Mutating a minibinder against a peptidase S24/S26A/S26B/S26C domain-containing protein

The target was a peptidase S24/S26A/S26B/S26C domain-containing protein from Betaproteobacteria.

Target sequence: MGADAGAAATRPREPTASSGFGSPGSDFTVRRIDLNDALIRHPQATFVMRAAGDAMAGAGVGSGDVLLVDRAVTPQHGHLVIARLNGELLCRRLVRQGGVIALETAETPAQRVLCNEAQPLEVWGVVTTVIRQLLT

Starting binder: MEEALRRHRRRLLDAKISEEDVDDIIRRMREYVARGPAPGEVQPLPLVKVRDKDGNWVIVFWYLDGDRLVMFILKVPN

Computed backbone of the complex, before any changes:
């Protein structure tokens, strides 16, 4: 999906004297959804990555998927994050619960790496959106 | 590949990105195609963040899907 901004709108279209008469729900207008506005909360902190492999397929992230990653979001338990492990960037689910901090794959069984003083948690950013193009 | 770059150039100009920024983006695309995608489980994509002529943030990123150079333009109004 291209967020091609070649929109031709020259001016906002105001509904002037439109069908304001007689309608029970006076708001008959269908609202357009701007996906960029809905999905990109922090444009300066948003980056894009591509996933490879199947480690996170159980969480809906397949090989070749495009990931929107927001570095301004505070990582929380259950989030998919881009984390740095042994110098490599990996996509993992953050576990931060019950005094345990860990990074898990979404495999069966999940592969878990515990985070502690010897292997501190390093979150690069939070994955907010997965984009997979089904028609090319 | 030159045909894809010409198409992408037109799309970028149509999105009101300045010629200077468009030239920079196209140069980066050529460098990326020459180098190839990064290896690994997570592959950061090349991208630029610019303001268009209307002051909106625009995020442009691209990647190779096989032999095809794919580009996305994400315009985020202020």
């Amino acid at each position: 999906m291209g967020a091609d901004a070649g929109a031709a709108a020259t001016r906002p279209r105001e509904p002037t004297a439109s069908s304001g008469f007689g309608s029970p729900g006076s708001d008959f207008t269908v609202r357009r959804i701007d996906l960029n506005d809905a999905l990109i909360r922090h444009p300066q902190a948003t980056f894009v990555m591509r996933a490879a492999g199947d480690a996170m397929a159980g969480a809906g992230v397949g090989s070749g998927d495009v990931l929107l990653v927001d570095r301004a979001v505070t990582p929380q338990h259950g989030h998919l994050v881009i984390a740095r492990l042994n110098g490599e960037l990996l996509c993992r689910r953050l576990v931060r619960q019950g005094g345990v901090i860990a990074l898990e794959t979404a495999e069966t069984p999940a592969q878990r790496v515990l985070c502690n003083e010897a292997q501190p948690l390093e979150v690069w950013g939070v994955v907010t959106t997965v984009i997979r193009q089904l028609l090319t | 590949m030159e045909e894809a770059l010409r198409r992408h150039r037109r799309r970028l100009l149509d999105a009101k990105i300045s010629e200077e920024d468009v030239d920079d983006i196209i140069r980066r695309m050529r460098e990326y195609v020459a180098r190839g995608p990064a290896p690994g489980e997570v592959q950061p994509l090349p991208l630029v963040k610019v303001r268009d002529k209307d002051g909106n943030w625009v995020i442009v990123f691209w990647y190779l899907d096989g032999d095809r150079l794919v580009m996305f333009i994400l315009k985020v109004p202020n």

Every structure here was predicted, and every verdict on binding was computed from those structures rather than measured.

1. The first variant combined binder mutations A15G, V42I, F61L and P77A. V42 had nestled among target M49, I82, L89, L90 and C91, F61 lay against target V48 and V66, P77 grazed target D34, and A15 had no lasting contact. It was predicted to bind far worse than the starting design, which remained the baseline. No reliable complex emerged, and no single mutation could be blamed.

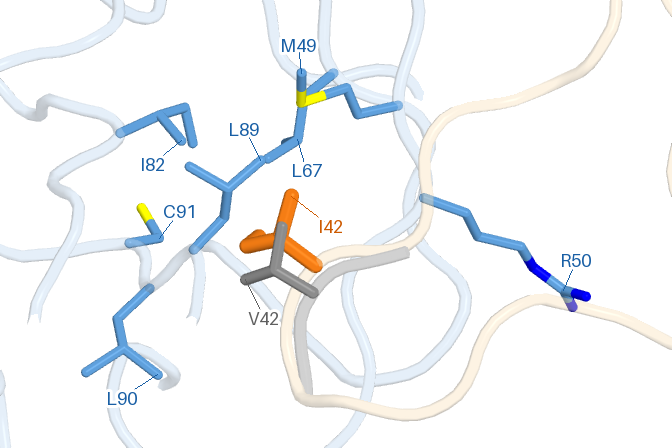
V42I near target M49, I82, L89, L90 and C91, with the old side chain gray, the new one orange and target residues blue. Dashes in these pictures mark polar contacts in a single prediction; only those that persist from model to model count as bonds in the text.

2. F61M, Y63E, L74W and K75Y came together. On the target, F61 had touched V48 and V66, Y63 R50 and V66, and L74 N36 and I40, while K75's backbone hydrogen-bonded to N36. The modelled interface deteriorated sharply, leaving no trustworthy placement. Removing aromatic rings in one area while adding bulk in another may have spoiled the fit.

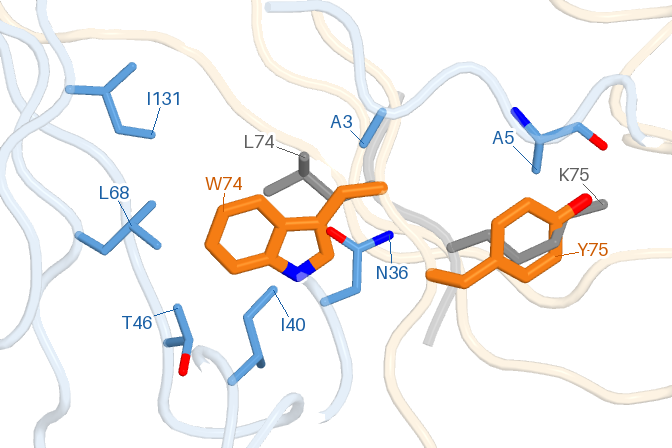
L74W and K75Y, overlaid on the earlier pose, near target N36, I40 and T46.

3. V76I lengthened a side chain resting on target I40 and P43. Predicted binding was about the same, and the baseline stood. Isoleucine kept both partners, although binder L74 lost target I40. The extra carbon seemed tolerable but unhelpful.

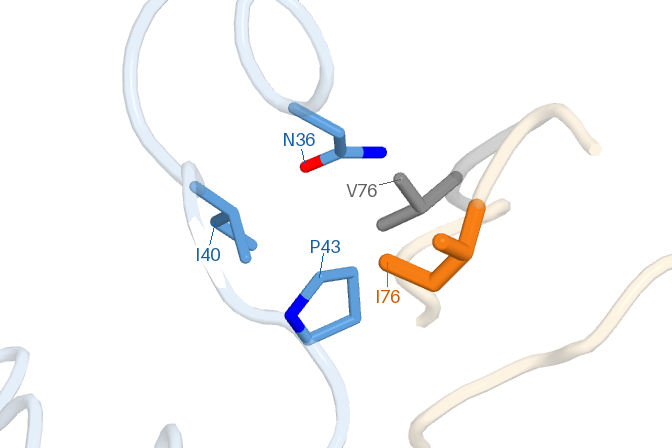
V76I beside target N36, I40 and P43.

4. L47N, Y63N, L64Q and I73Q introduced amide side chains. L47 had leaned on target F47, Y63 on target R50 and V66, L64's backbone bonded to that arginine, and I73 brushed target A3. This variant was predicted to bind much worse and could not be placed reliably. Making so many hydrophobic strand residues polar plausibly harmed both interface and fold.

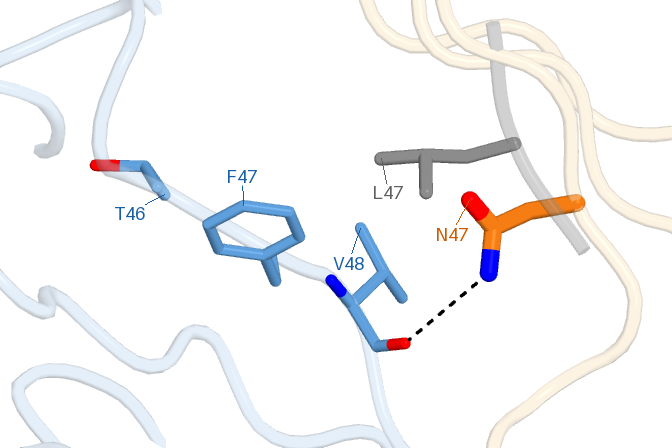
L47N beside target T46, F47 and V48.

5. E41Q was joined by D65E, F72I and I73W. E41 had a backbone hydrogen bond with target A52, contact with target L90 and a salt bridge to target R92. D65 paired with target R50, while F72 and I73 skimmed target Q133 and A3, respectively. The modelled interface deteriorated. The binder moved, and positions 72 and 73 made no lasting contact. E65 kept its salt bridge, whereas neutral Q41 held only target A52 and L90, so the missing charge may have contributed.

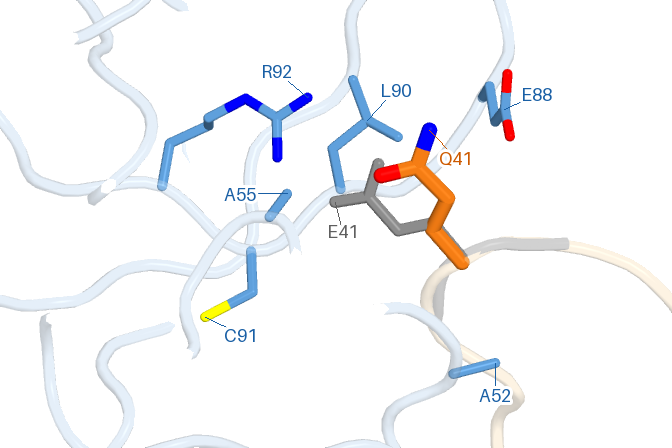
E41Q near target A52, L90 and R92.

6. Next came R11F, W57P, D65Y and K75V. R11 had no regular partner, W57 lay against target P43 and Q44, D65 paired with target R50, and K75's backbone bonded to target N36. Binding was predicted to be worse, with no dependable complex. W57P was one suspect, since proline removes both the broad ring and a backbone hydrogen-bond donor from a strand.

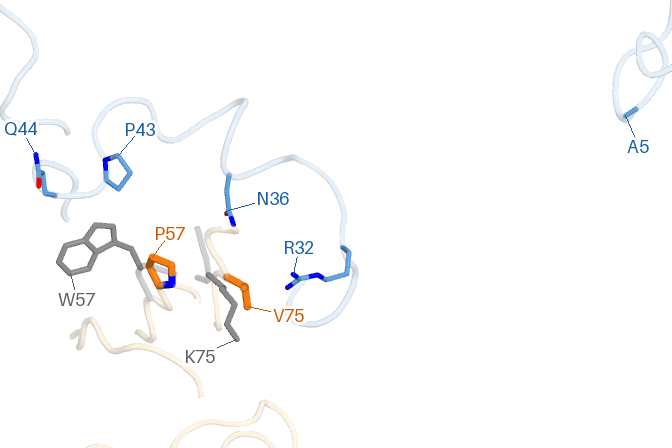
K75V and W57P with target N36, P43 and Q44.

7. D14E, L47V, F72I and V76I were all fairly conservative. D14 had no stable contact, L47 touched target F47, F72 grazed target Q133, and V76 met target I40 and P43. The variant was predicted to bind worse. In a displaced binder, E14, V47 and I72 had no stable partners, I76 traded target I40 for N36, and binder K49 stopped resting against target Q44. Since V76I alone had been neutral, the shorter V47 was a plausible contributor.

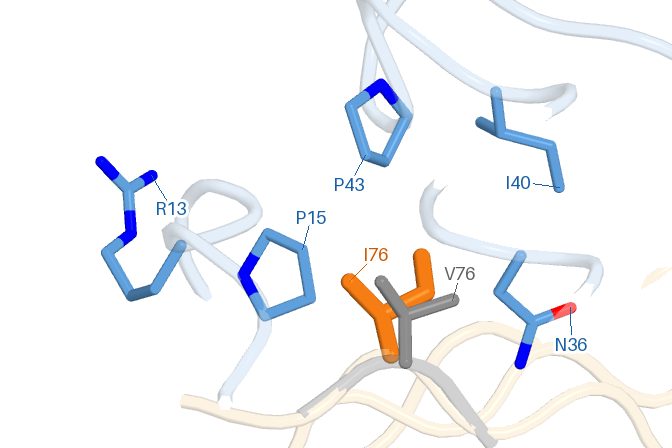
V76I near target N36, I40 and P43, with the old binder overlaid on the new pose.

8. This variant carried A15W, E41L, L74M and V76L. A15 had no persistent contact, E41 engaged target A52, L90 and R92, and L74 and V76 spanned target N36, I40 and P43. A large deterioration of the modelled interface followed, without a credible pose. Leucine could not supply E41's salt bridge, though the other mutations confounded that explanation.

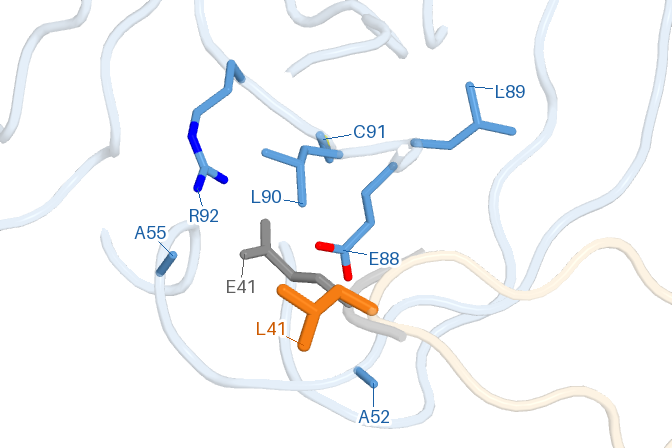
E41L near target A52, L90 and R92.

9. F61L, on its own, replaced the ring covering target V48 and V66. It was predicted to bind far worse, and no reliable arrangement was found. Hydrophobicity alone seemed insufficient here, with phenylalanine's size or flatness probably mattering. This mutation could have been enough to sink variant 1.

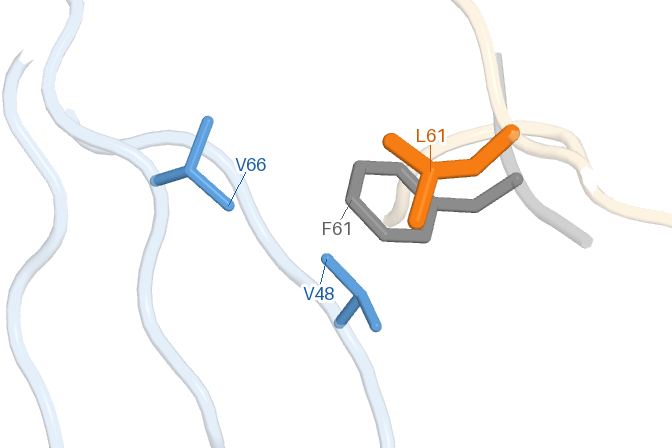
F61L beside target V48 and V66.

10. G40D added an acid at a loop position that had only brushed target A52. The modelled interface deteriorated and the binder's placement became uncertain. That faint contact explained little, but the loop may have needed glycine's backbone freedom.

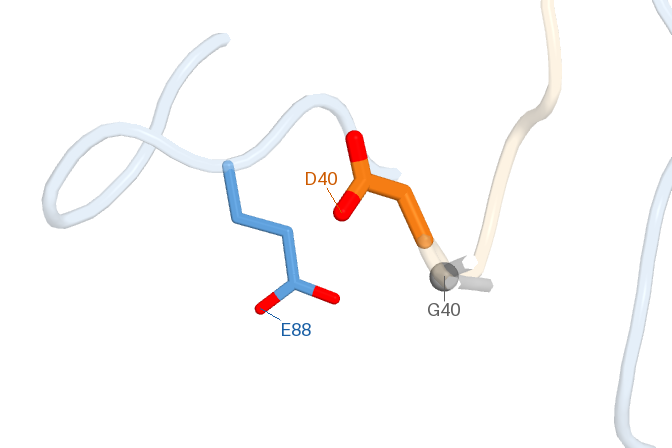
G40D near target E88.

11. Y63M replaced the tyrosine lying against target R50 and V66. The variant was predicted to bind better and became the baseline. Methionine kept both partners, while binder F61 lost target V66 and binder D65 lost its salt bridge to target R50. A flexible side chain may have fitted more comfortably, but the contacts did not explain the gain.

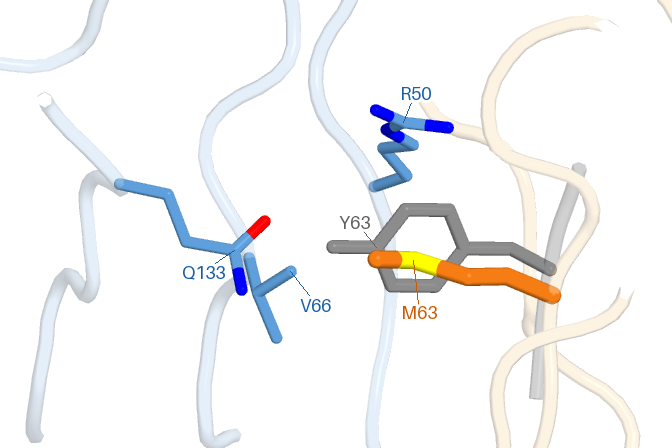
Y63M with target R50, V66 and Q133.

12. Q43R altered a strand residue whose backbone hydrogen-bonded to that of target R50. The modelled interface deteriorated badly, yielding no convincing complex. Arginine could in principle make the same backbone bond, so repulsion from the target's arginine was a plausible cause.

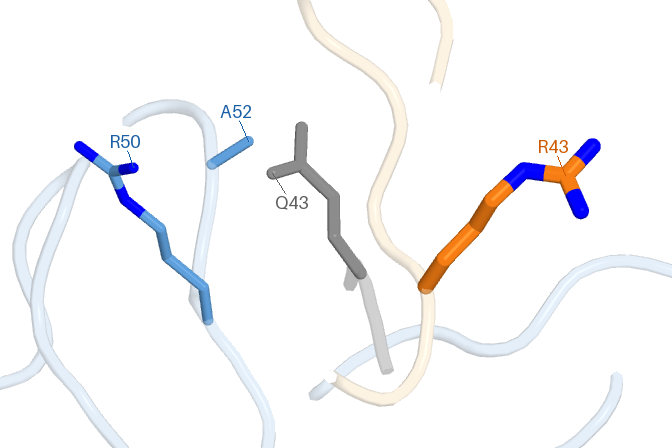
Q43R near target R50 and A52.

13. E41L, V42E, P44S and F61M were combined. E41 had engaged target A52, L90 and R92, and V42 filled the hydrophobic site around target M49 and I82. P44 lightly touched target V48, M49 and L89, and F61 met target V48. Predicted binding was far worse, with no reliable pose. Putting a charge in V42's greasy surroundings was probably costly, as was losing F61's ring.

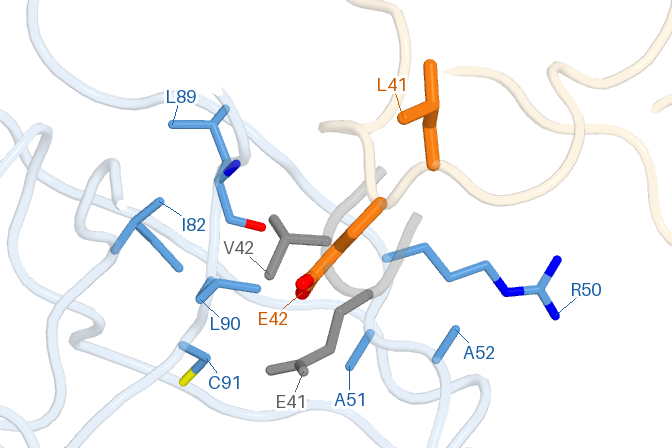
E41L and V42E, overlaid on the earlier pose, near target A52, I82, L89, L90 and C91.

14. V42F arrived with Q43N, L74I and P77L. V42 had occupied that same site, Q43 bonded to target R50's backbone, L74 touched target N36 and I40, and P77 skimmed target D34 and D37. The modelled interface deteriorated greatly, and the binder could not be positioned with confidence. Phenylalanine may have overfilled valine's space, though it was not tested alone.

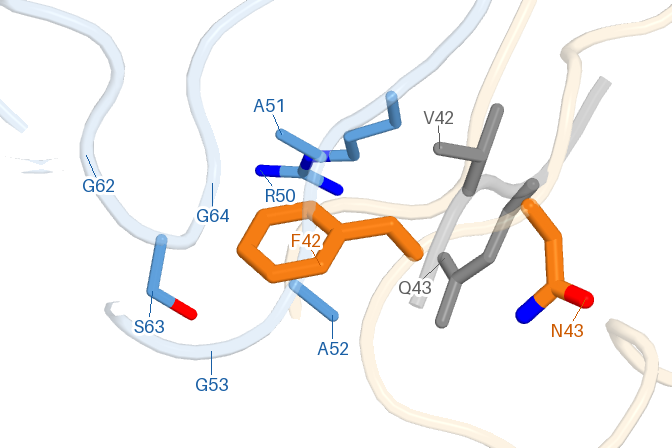
V42F and Q43N, overlaid on the earlier pose, near target R50, A51 and A52.

15. E41Q, F61V, D65P and P77W came next. E41 had contacted target A52, L90 and R92, F61 touched target V48, P77 grazed target D34 and D37, and D65 now lacked a regular partner. The variant was predicted to bind much worse and gave no dependable complex. Losing E41's charge, losing F61's ring and putting proline in a strand were all possible causes.

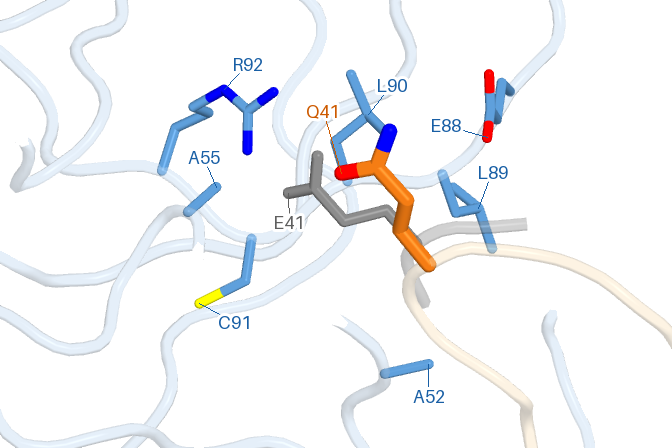
E41Q beside target A52, L90 and R92.

16. L74Y enlarged the residue touching target N36 and I40. The modelled interface deteriorated steeply. Tyrosine kept only target N36, the binder shifted, and binder W57 and V76 lost target P43 and I40, respectively. The ring probably could not fit without dislodging neighbouring contacts.

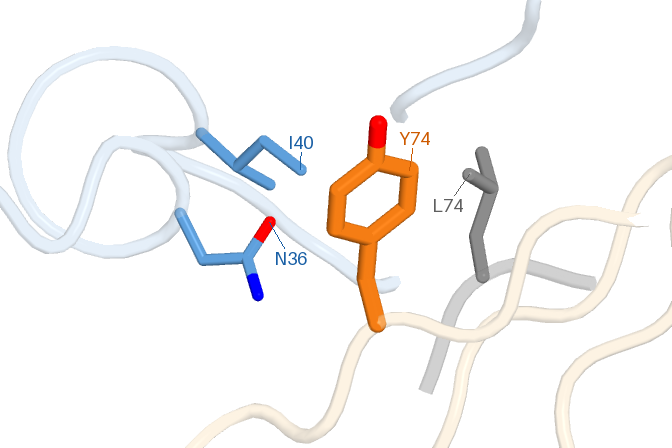
L74Y with target N36 and I40.

17. K49H replaced a lysine that hydrogen-bonded to the backbone of target P43, Q44 and T46 and lay against target Q44 and F47. The modelled interface improved, so K49H joined Y63M in the baseline. Histidine kept those contacts except the bond to Q44, while binder M63 lost target R50. Perhaps a more rigid hydrogen-bond donor suited this loop, since no added contact accounted for the gain.

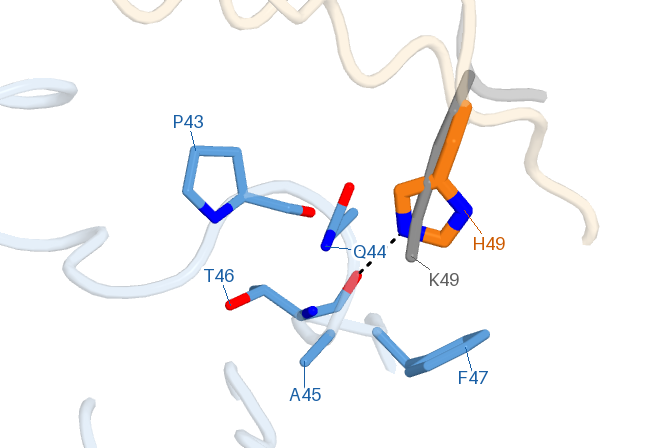
K49H beside target P43, Q44, T46 and F47.

18. R28K, L45V, I59L and F72Y were made together. L45 had touched target V48 and M49 and shared a backbone hydrogen bond with the former. I59 met target I40, P43 and T46, while R28 and F72 had no lasting contacts. The variant was predicted to bind better, and all four mutations entered the baseline. V45 kept leucine's contacts and, like binder M63, picked up target R50. Binder L59 and L74 both lost target I40, and K28 and Y72 stayed unengaged. A closer fit around the arginine may have helped, but no mutation could be credited individually.

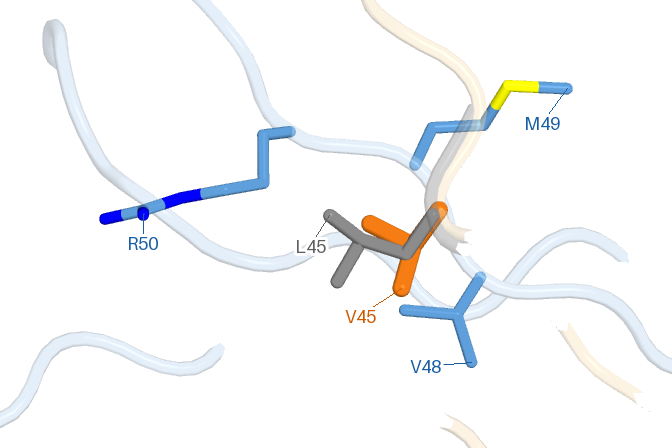
L45V with target V48, M49 and R50.

19. V76Y placed a ring where valine had touched target I40 and P43. The variant was predicted to bind far worse and was dropped. Tyrosine kept both partners and added target N36, while binder M63 reached target V66 and binder L64's backbone bonded to target R50. However, binder W57 lost target P43, L59 lost target T46, and K75 lost its bond to target N36. The bulk apparently pushed neighbouring strands out of place.

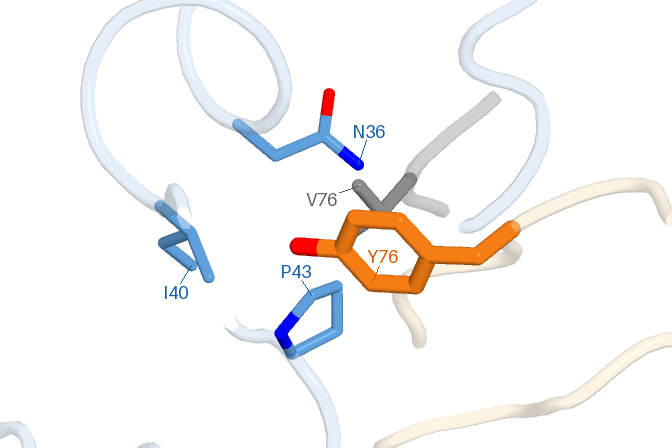
V76Y with target N36, I40 and P43.

The best design overall was variant 18, carrying R28K, L45V, K49H, I59L, Y63M and F72Y. It had a confidently modelled interface and was predicted to bind far better than the start.

Final binder: MEEALRRHRRRLLDAKISEEDVDDIIRKMREYVARGPAPGEVQPVPLVHVRDKDGNWVLVFWMLDGDRLVMYILKVPN

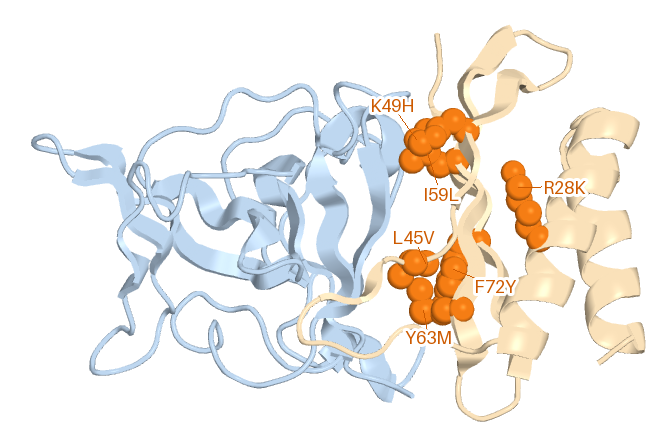
The final complex, with the target pale blue, the binder pale orange and the mutated side chains as orange spheres.

For this target, the predictions favored backbone pairing of binder E41, Q43 and V45 with target A52, R50 and V48. The best design also kept an acid at binder position 41 for target R92 and a small hydrophobe at 42 among target M49, I82 and L89 to C91, although neither was mutated alone. Single mutations supported phenylalanine at binder 61 against target V48, methionine at 63 beside target R50, and histidine at 49 for the backbone of target P43 and T46. Binder L47 covered target F47, while W57 and L59 gathered around target P43.

Near target N36, I40 and P43, the predictions favored modest aliphatic side chains, with leucine at binder 74 and valine or isoleucine at 76. They argued against tyrosine at either position, and against arginine at binder 43, aspartate in place of G40 and leucine in place of F61.